A phenylalanine set in a loop, just after a lysine and a proline, is the landmark of this site on a response regulator from Bacteroidota. Beside it runs a helix whose exposed valines and isoleucine form a greasy strip bordered by acidic side chains. The binder is a helical miniprotein of 79 residues. Every structure and binding outcome described here is computed, and none has been measured.

Target sequence: MKKIAVLDDDLVVLEILEVALGNLYEVKLFDHPNKLISYLDNELPDLIVMDYLLHEKNGDLISKQIKENPVTNHIPIIMFSASILKPEIIENSKCDAYIAKPFDLAELENTIAHHLQNHS

Starting binder sequence: MRRRLSKKEREEIAEKLERIAKRFLERFDAFEKSGDDDEEAFALFKWQLPLLRHLFERFDIPYNDRFSEIEKRIRRYLR

In silico complex, binder last:
């Protein structure tokens, strides 16, 4: 069963995604980027889903950090945002997909499946 | 998603959805009591409620009547 890490500081969103995805995937929830980064020192998920607005750091910087580390740079990253992000921010994040809120769950699920097939 | 859920799995999902729903309602009640007109804060409820409703429908778990009441209150902010 593929493993998906979800990073969002909103507990309601984390719990919604756990229920939505947990029937198909093993889901690991993180409410702070430091917890995700510590987790990556020990285990590697097959895909990461993260929100752009995270505590005191934005998700584009966290995504860039993960992609610049040769141990973790292969992991697909899907980023969410309620804001329309400038293309430069999305490009510099090196994320593999960007989904604007609001989104439907089918869009998220299809994007996850697509990137799991194309990455290992 | 085509996997049939066992009775135990459905009960576990129902329990999780009820906890999420309770947390959502508590946040919305607190928002209303604050008298806050913050449209950005209200947008969070507009975004999250349809996702939560979708999960109740997907797993065939009875939708809470209190959600229906709150959707009516939120409707004036949905265009």
């Amino acid at each position: 069963m593929k493993k998906i890490a979800v990073l969002d500081d909103d507990l309601v969103v984390l719990e919604i995604l756990e229920v939505a995805l947990g029937n198909l995937y093993e889901v690991k929830l993180f409410d702070h980027p430091n917890k995700l980064i510590s987790y990556l020192d020990n285990e590697l998920p097959d895909l990461i889903v993260m929100d752009y607005l995270l505590h005191e750091k934005n998700g584009d910087l966290i995504s860039k950090q993960i992609k610049e580390n040769p141990v973790t740079n292969h992991i697909p990253i899907i980023m969410f945002s309620a804001s329309i992000l400038k293309p430069e921010i999305i490009e510099n994040s090196k994320c593999d997909a960007y989904i604007a809120k609001p989104f439907d769950l089918a869009e998220l699920e299809n994007t996850i499946a697509h990137h799991l097939q194309n990455h290992s | 998603m085509r996997r049939r859920l066992s009775k135990k799995e459905r009960e576990e999902i129902a329990e999780k959805l009820e906890r999420i729903a309770k947390r959502f309602l508590e946040r919305f009640d607190a928002f209303e009591k604050s008298g806050d007109d913050d449209e950005e804060a209200f947008a969070l409820f507009k975004w999250q409620l349809p996702l939560l409703r979708h999960l109740f429908e997907r797993f065939d778990i009875p939708y809470n009547d209190r959600f229906s009441e709150i959707e009516k209150r939120i409707r004036r902010y949905l265009r």

In the starting model, the binder's first helix lays K16, L17, I20, R23 and R27 along the target stretch from D10 to V19. Its second helix sets W47 against the landmark, target F103, and continues across the site with Q48, L51, L52, H54, L55, R58 and F59. Each mutant is built on the baseline, meaning the best design so far, and is compared with it.

## Mutant 1: position 16

Changing K to L at position 16 compromises predicted affinity for the target. Binder K16, in the first helix, rests against target V19, and leucine does the same, so the contacts do not explain the loss. One possibility is that lysine suits this border, where its carbon stem can cover the valine while its charge stays near water and target E18.

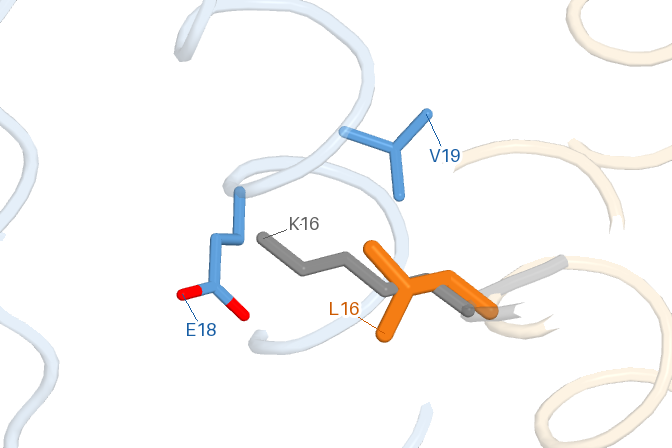
K to L at position 16 beside target E18 and V19, with the old side chain in gray, the new one in orange and target residues in blue. Throughout, dashed lines are the polar contacts of just the one model drawn; the description keeps to bonds found in a majority of the models.

## Mutant 2: positions 1 and 3

Changing M to N at position 1 and R to T at position 3 is likely a wash. In the binder's opening loop, M1 leans on target L24 and R3 grazes target N23. Neither replacement keeps a steady contact, which suggests that these side chains contribute little. The baseline stays as it is.

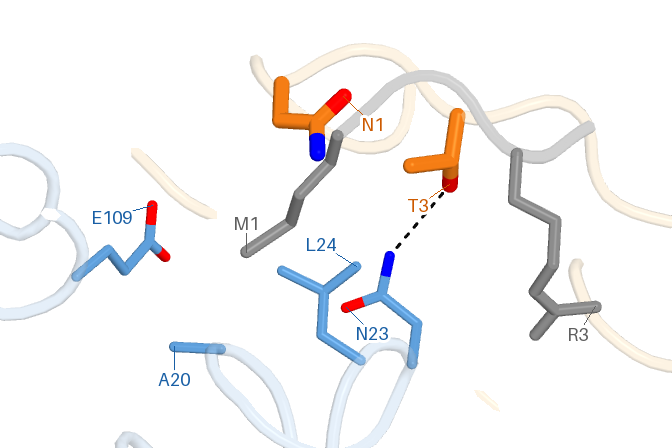
M to N at position 1 and R to T at position 3, with target A20, N23, L24 and E109.

## Mutant 3: positions 16, 55 and 58

With K to H at position 16, L to I at position 55 and R to Q at position 58, predicted binding favors the baseline by a wide margin. The mutant cannot be placed reliably on the target, so only the old contacts can guide us.

Besides binder K16 on target V19, the changes disturb a well-connected part of the second helix. Binder L55 nestles among target I16, V19, A20 and L105, while binder R58 hydrogen-bonds to the backbone of target A20 and forms a salt bridge with target E109. Isoleucine branches closer to the backbone than leucine, and glutamine lacks arginine's charge and reach. Any of the three changes could be responsible.

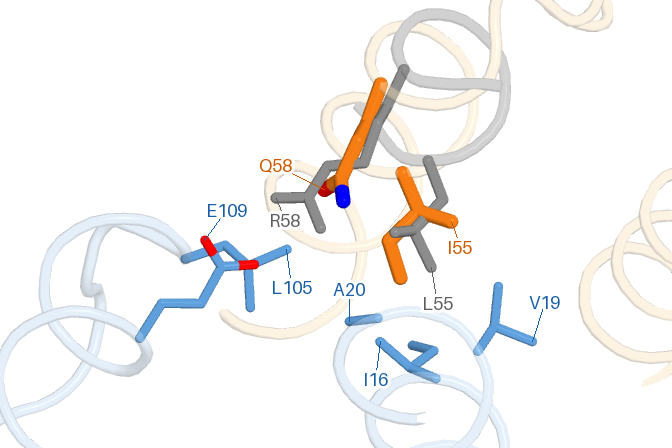
L to I at position 55 and R to Q at position 58, with target I16, V19, A20, L105 and E109.

## Mutant 4: position 5

Per the model, L to V at position 5 probably leaves recognition of the target intact. Both side chains only brush target N23 from the binder's opening loop, so there seems little to lose by shortening this one. A salt bridge appears between binder K16 and target E18 without a clear benefit, and the change is not kept.

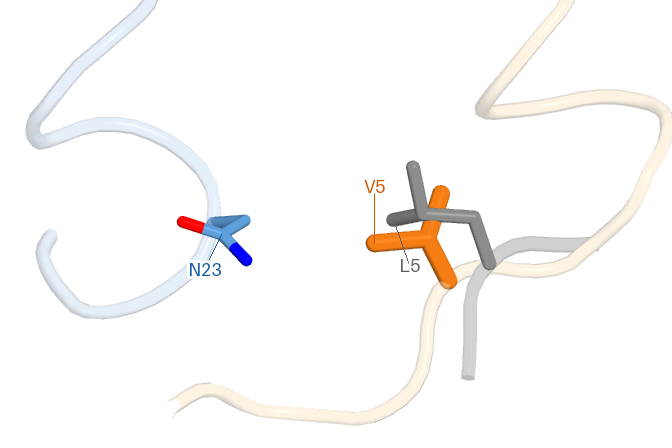
L to V at position 5, near target N23.

## Mutant 5: positions 48 and 59

On this prediction, Q to N at position 48 together with F to L at position 59 would make binding much weaker. Binder Q48 hydrogen-bonds to target D10 and lies against target V12 and V13. Asparagine, one carbon shorter, loses the bond and only skims these residues. At the other end of the second helix, binder F59 covers target V19, which the smaller leucine hardly reaches.

Binder R23 also loses target V12, and binder R58 loses its backbone hydrogen bond. Shortening side chains at both ends plausibly loosens the whole helix, though their shares cannot be separated.

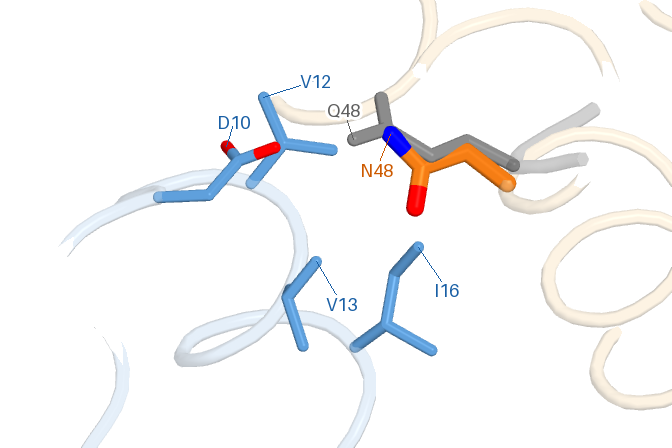
Q to N at position 48, with target D10, V12, V13 and I16.

## Mutant 6: positions 20 and 27

When I to M at position 20 and R to F at position 27 are applied, the hold on the target should weaken. Methionine preserves the contacts of binder I20 with target E15 and I16. Phenylalanine, however, keeps neither the salt bridge of binder R27 to target D10 nor its contact with target V12.

Elsewhere, binder R23 slips off target V12 and binder W47 off target F103, while binder L5 gains target N23 and binder K16 pairs with target E18. The lost salt bridge is a tempting explanation, but this mutant does not isolate it.

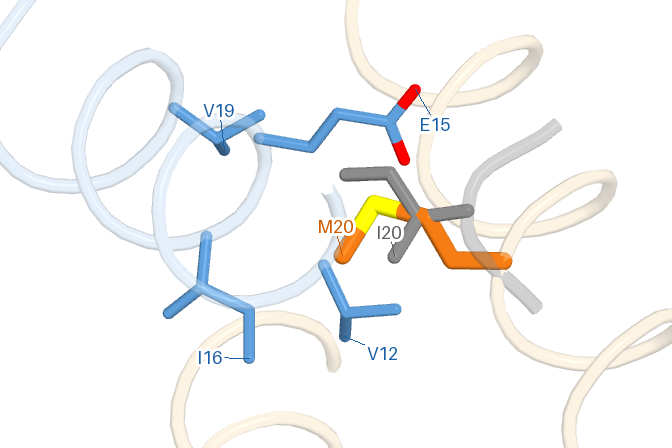
I to M at position 20, with target V12, E15, I16 and V19.

## Mutant 7: position 52

Changing L to V at position 52 spares predicted affinity for the target. Binder L52, in the middle of the second helix, touches target I16, and valine still reaches it. Binder R23 also settles closer against target E15. A smaller hydrophobic side chain appears sufficient here, but with no clear gain the baseline keeps leucine.

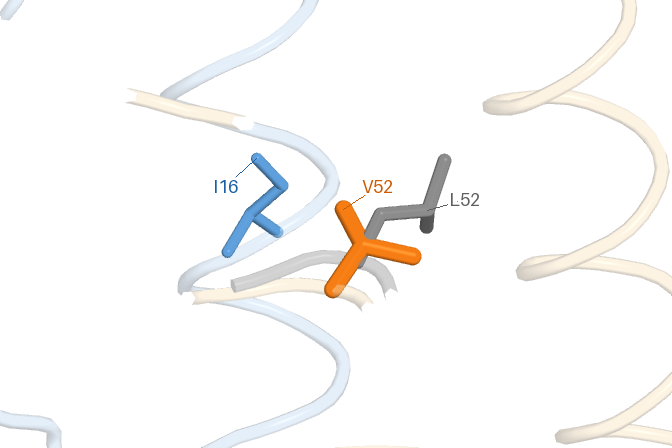
L to V at position 52, with target I16.

## Mutant 8: positions 20 and 52

Changing I to V at position 20 and L to W at position 52 is likely a setback. Valine at binder position 20 retains target E15 but loses target I16, and binder R23 loses target V12. Tryptophan still touches target I16, though its bulky ring may crowd a space that leucine or valine fills comfortably. Either change could account for the result.

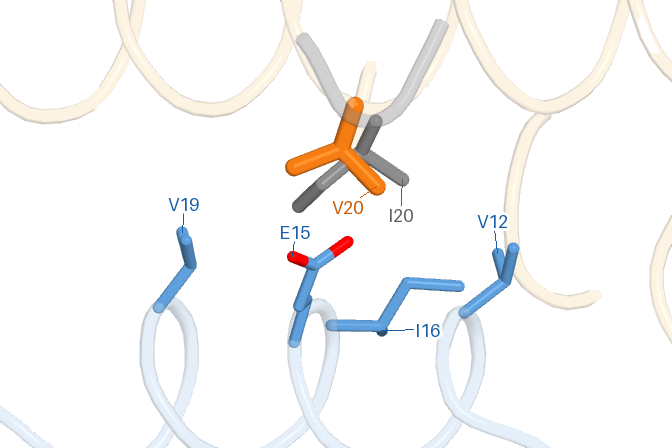
I to V at position 20, with target V12, E15, I16 and V19.

## Mutant 9: positions 5 and 55

For L to I at position 5 with L to M at position 55, the predicted advantage in binding goes to the baseline. Binder position 5 grazes target N23 as before. Methionine at binder position 55 keeps target I16, V19 and A20 but lets go of target L105.

Leucine's forked tip may be better at spanning the target's two helices than an unbranched chain. Since position 5 tolerates valine, position 55 is the likelier cause, although it is not tested alone.

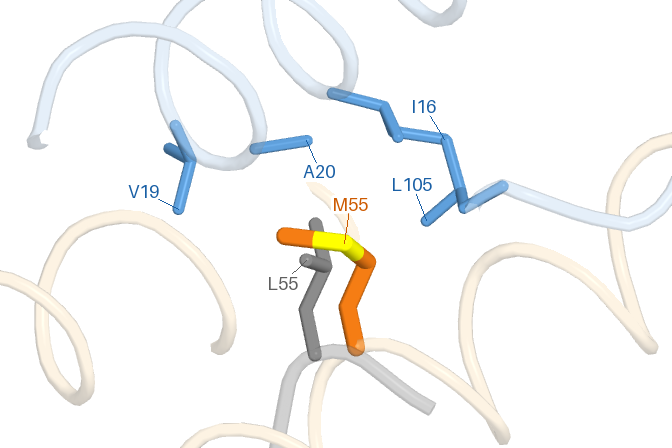
L to M at position 55, with target I16, V19, A20 and L105.

## Mutant 10: position 52

Per the model, L to N at position 52 probably impairs recognition of the target. The contact between binder L52 and target I16 disappears. Asparagine is close to leucine in size, but its polar amide is a poor partner for an isoleucine. Because the smaller valine is tolerated, hydrophobic character seems to matter more here than length.

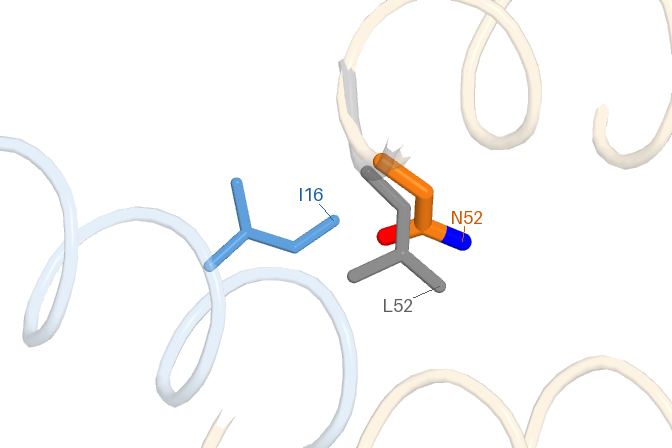
L to N at position 52, with target I16.

## Mutant 11: positions 16 and 20

On this prediction, K to P at position 16 with I to K at position 20 would make binding far weaker. No trustworthy arrangement of the complex emerges. In the baseline, binder K16 meets target V19 and binder I20 meets target E15 and I16. Proline lacks the backbone hydrogen a helix needs and may distort the first helix, while lysine brings a charge close to the greasy strip. Both are plausible causes.

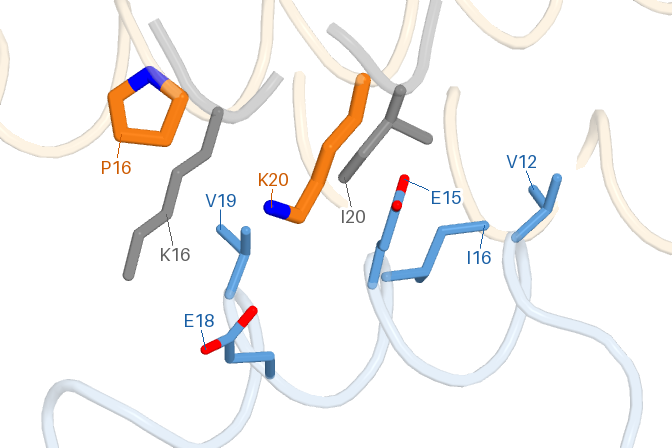
K to P at position 16 and I to K at position 20, with target V12, E15, I16, E18 and V19.

## Mutant 12: position 13

When I to F at position 13 is applied, binding to the target should weaken. Binder I13, early in the first helix, only grazes target V19. Phenylalanine lies against target V19, G22 and N23, and binder K16 gains a salt bridge to target E18. These additions do not explain the loss. The ring may carry a cost in fit, and more contact need not mean better predicted binding.

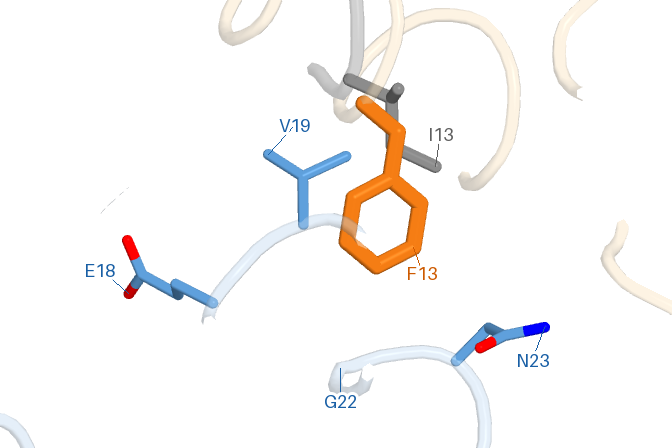
I to F at position 13, with target E18, V19, G22 and N23.

## Mutant 13: position 20

Changing I to T at position 20 boosts predicted affinity for the target. Binder I20 offers only hydrocarbon to target E15 and I16. Threonine gives up the isoleucine, touches target V12 and E15, and hydrogen-bonds to the glutamate. Its methyl and hydroxyl groups seem well matched to this boundary between greasy and charged surface. Valine has nearly the same shape but cannot make that bond, although it is tried only alongside another change.

Elsewhere, binder W47 gains a hydrogen bond to the backbone of target F103, binder K16 pairs with target E18, and binder H54 eases off target L105. This mutant becomes the baseline.

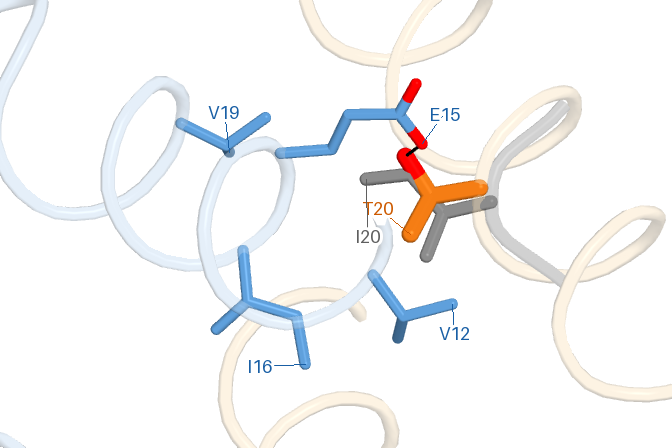
I to T at position 20, with target V12, E15, I16 and V19.

## Mutant 14: positions 27 and 77

Changing R to N at position 27 and Y to L at position 77 is likely an improvement. Asparagine surrenders the salt bridge of binder R27 to target D10 and only skims target V12. Binder position 77, in the third helix, has no steady target contact before or after.

Meanwhile, binder F24 settles onto target V12 and binder R23 onto target E15, so the first helix may sit more snugly. Neither change can take sole credit, but the salt bridge looks dispensable, which cautions against blaming it alone for mutant 6. Both changes join the baseline.

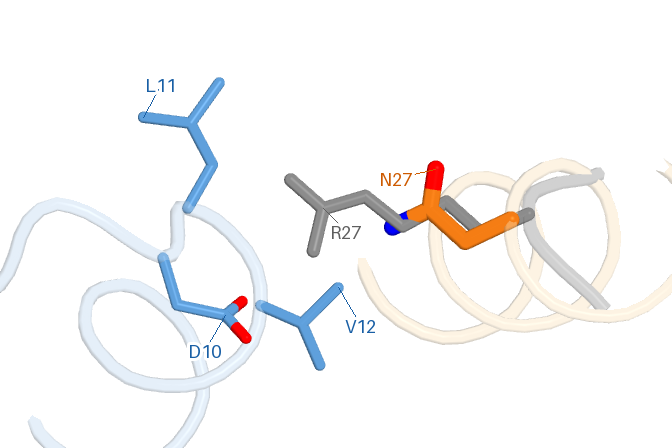
R to N at position 27, with target D10, L11 and V12.

## Mutant 15: position 13

For I to E at position 13, predicted binding favors the baseline. Glutamate grazes target V19 much as binder I13 does, but neighboring binder K16 loses its contact with that valine. The new acid may draw the lysine away or sit poorly near an already acidic target. Given the phenylalanine result, a medium-sized aliphatic side chain seems the best of those tried.

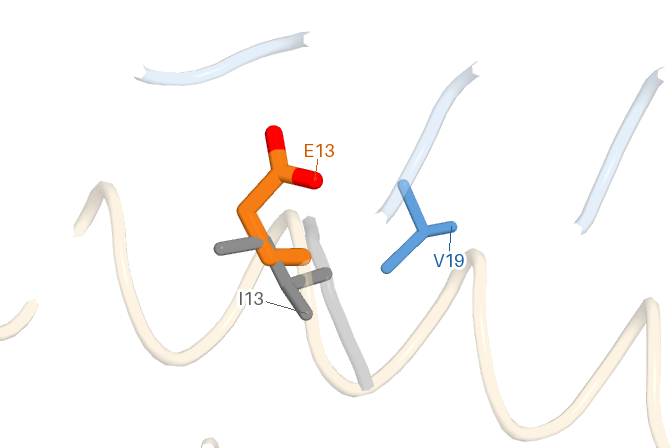
I to E at position 13, with target V19.

## Mutant 16: positions 5, 42 and 54

Per the model, L to V at position 5, F to I at position 42 and H to S at position 54 together probably enhance recognition of the target. Binder position 5 still brushes target N23, and binder position 42 has no steady target contact in either form. Binder H54, back against target L105 in the current baseline, gives way to a serine that scarcely reaches it.

The one added contact is a hydrogen bond from binder R3 to the backbone of target N23, which does not clearly account for the gain. Valine alone is neutral in mutant 4, hinting at the other changes or the combination. All three are carried forward.

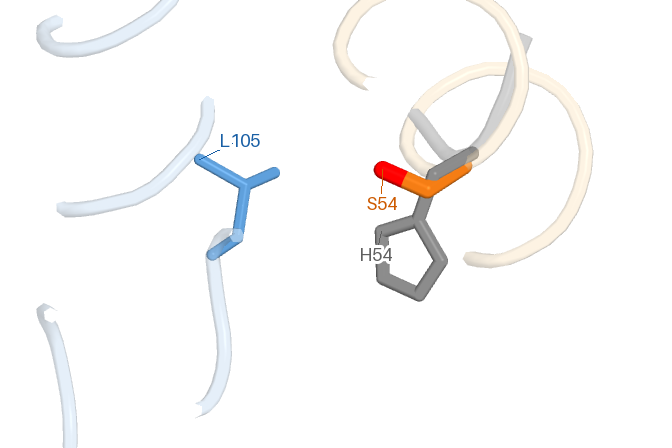
H to S at position 54, with target L105.

## Mutant 17: position 21

On this prediction, A to L at position 21 would make binding stronger. Neither side chain at this position in the binder's first helix touches the target steadily, so the contacts offer no explanation. Leucine may fill space within the binder and steady the helix that carries T20, R23 and F24. The change is kept.

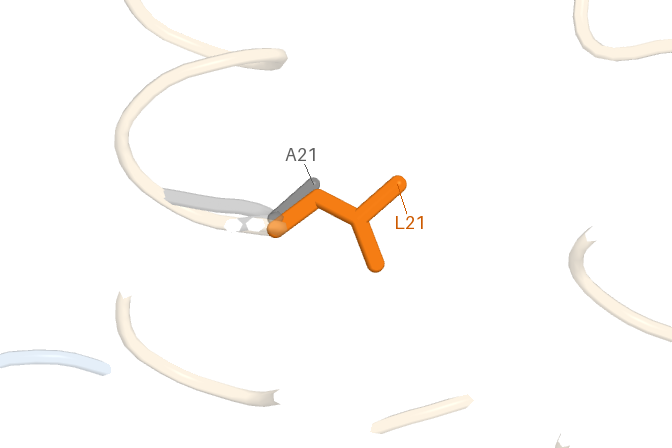
A to L at position 21, with no target residue close enough to be drawn.

## What the target asks of a binder

The best design overall is mutant 17, which has a confidently modelled interface and is predicted to bind far better than the starting binder. It carries L to V at position 5, I to T at position 20, A to L at position 21, R to N at position 27, F to I at position 42, H to S at position 54 and Y to L at position 77.

Final binder sequence: MRRRVSKKEREEIAEKLERTLKRFLENFDAFEKSGDDDEEAIALFKWQLPLLRSLFERFDIPYNDRFSEIEKRIRRLLR

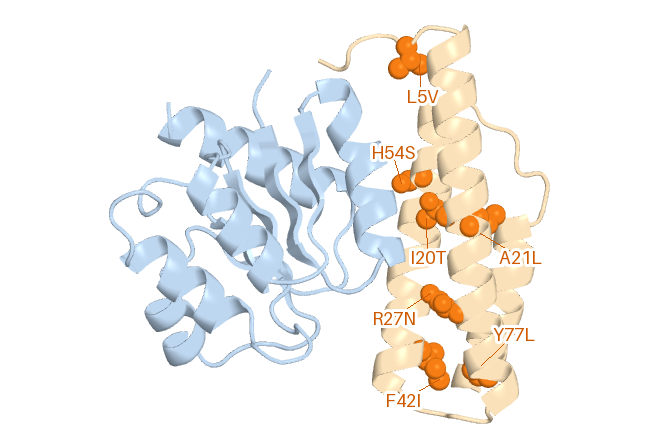
The whole final complex, with the target in pale blue, the binder in pale orange and the side chains that differ from the start as orange spheres.

The predictions favor a hydrophobic center made of binder L51, L52 and L55 around target I16, with binder L17 and F59 over target V19 and binder F24 on target V12. Position 52 accepts leucine or valine, while position 55 appears to prefer leucine. Binder W47 lies against the target's F103 loop throughout the kept designs, although neither it nor L17, F24 or L51 is varied.

Around that center, the models favor polar side chains of suitable reach: binder T20 and R23 for target E15, binder Q48 for target D10, and binder R58 for target E109 and the A20 backbone. The clearest evidence is for T20, the only one of these tested alone. They also prefer lysine at binder position 16 and isoleucine at position 13, and accept small polar residues at positions 27 and 54.

The predictions argue against a polar side chain at position 52, an aromatic or acidic one at position 13, and leucine at position 16. On evidence from combined changes only, they also discourage proline in the first helix, shortening positions 48 and 59, and replacing L55 and R58.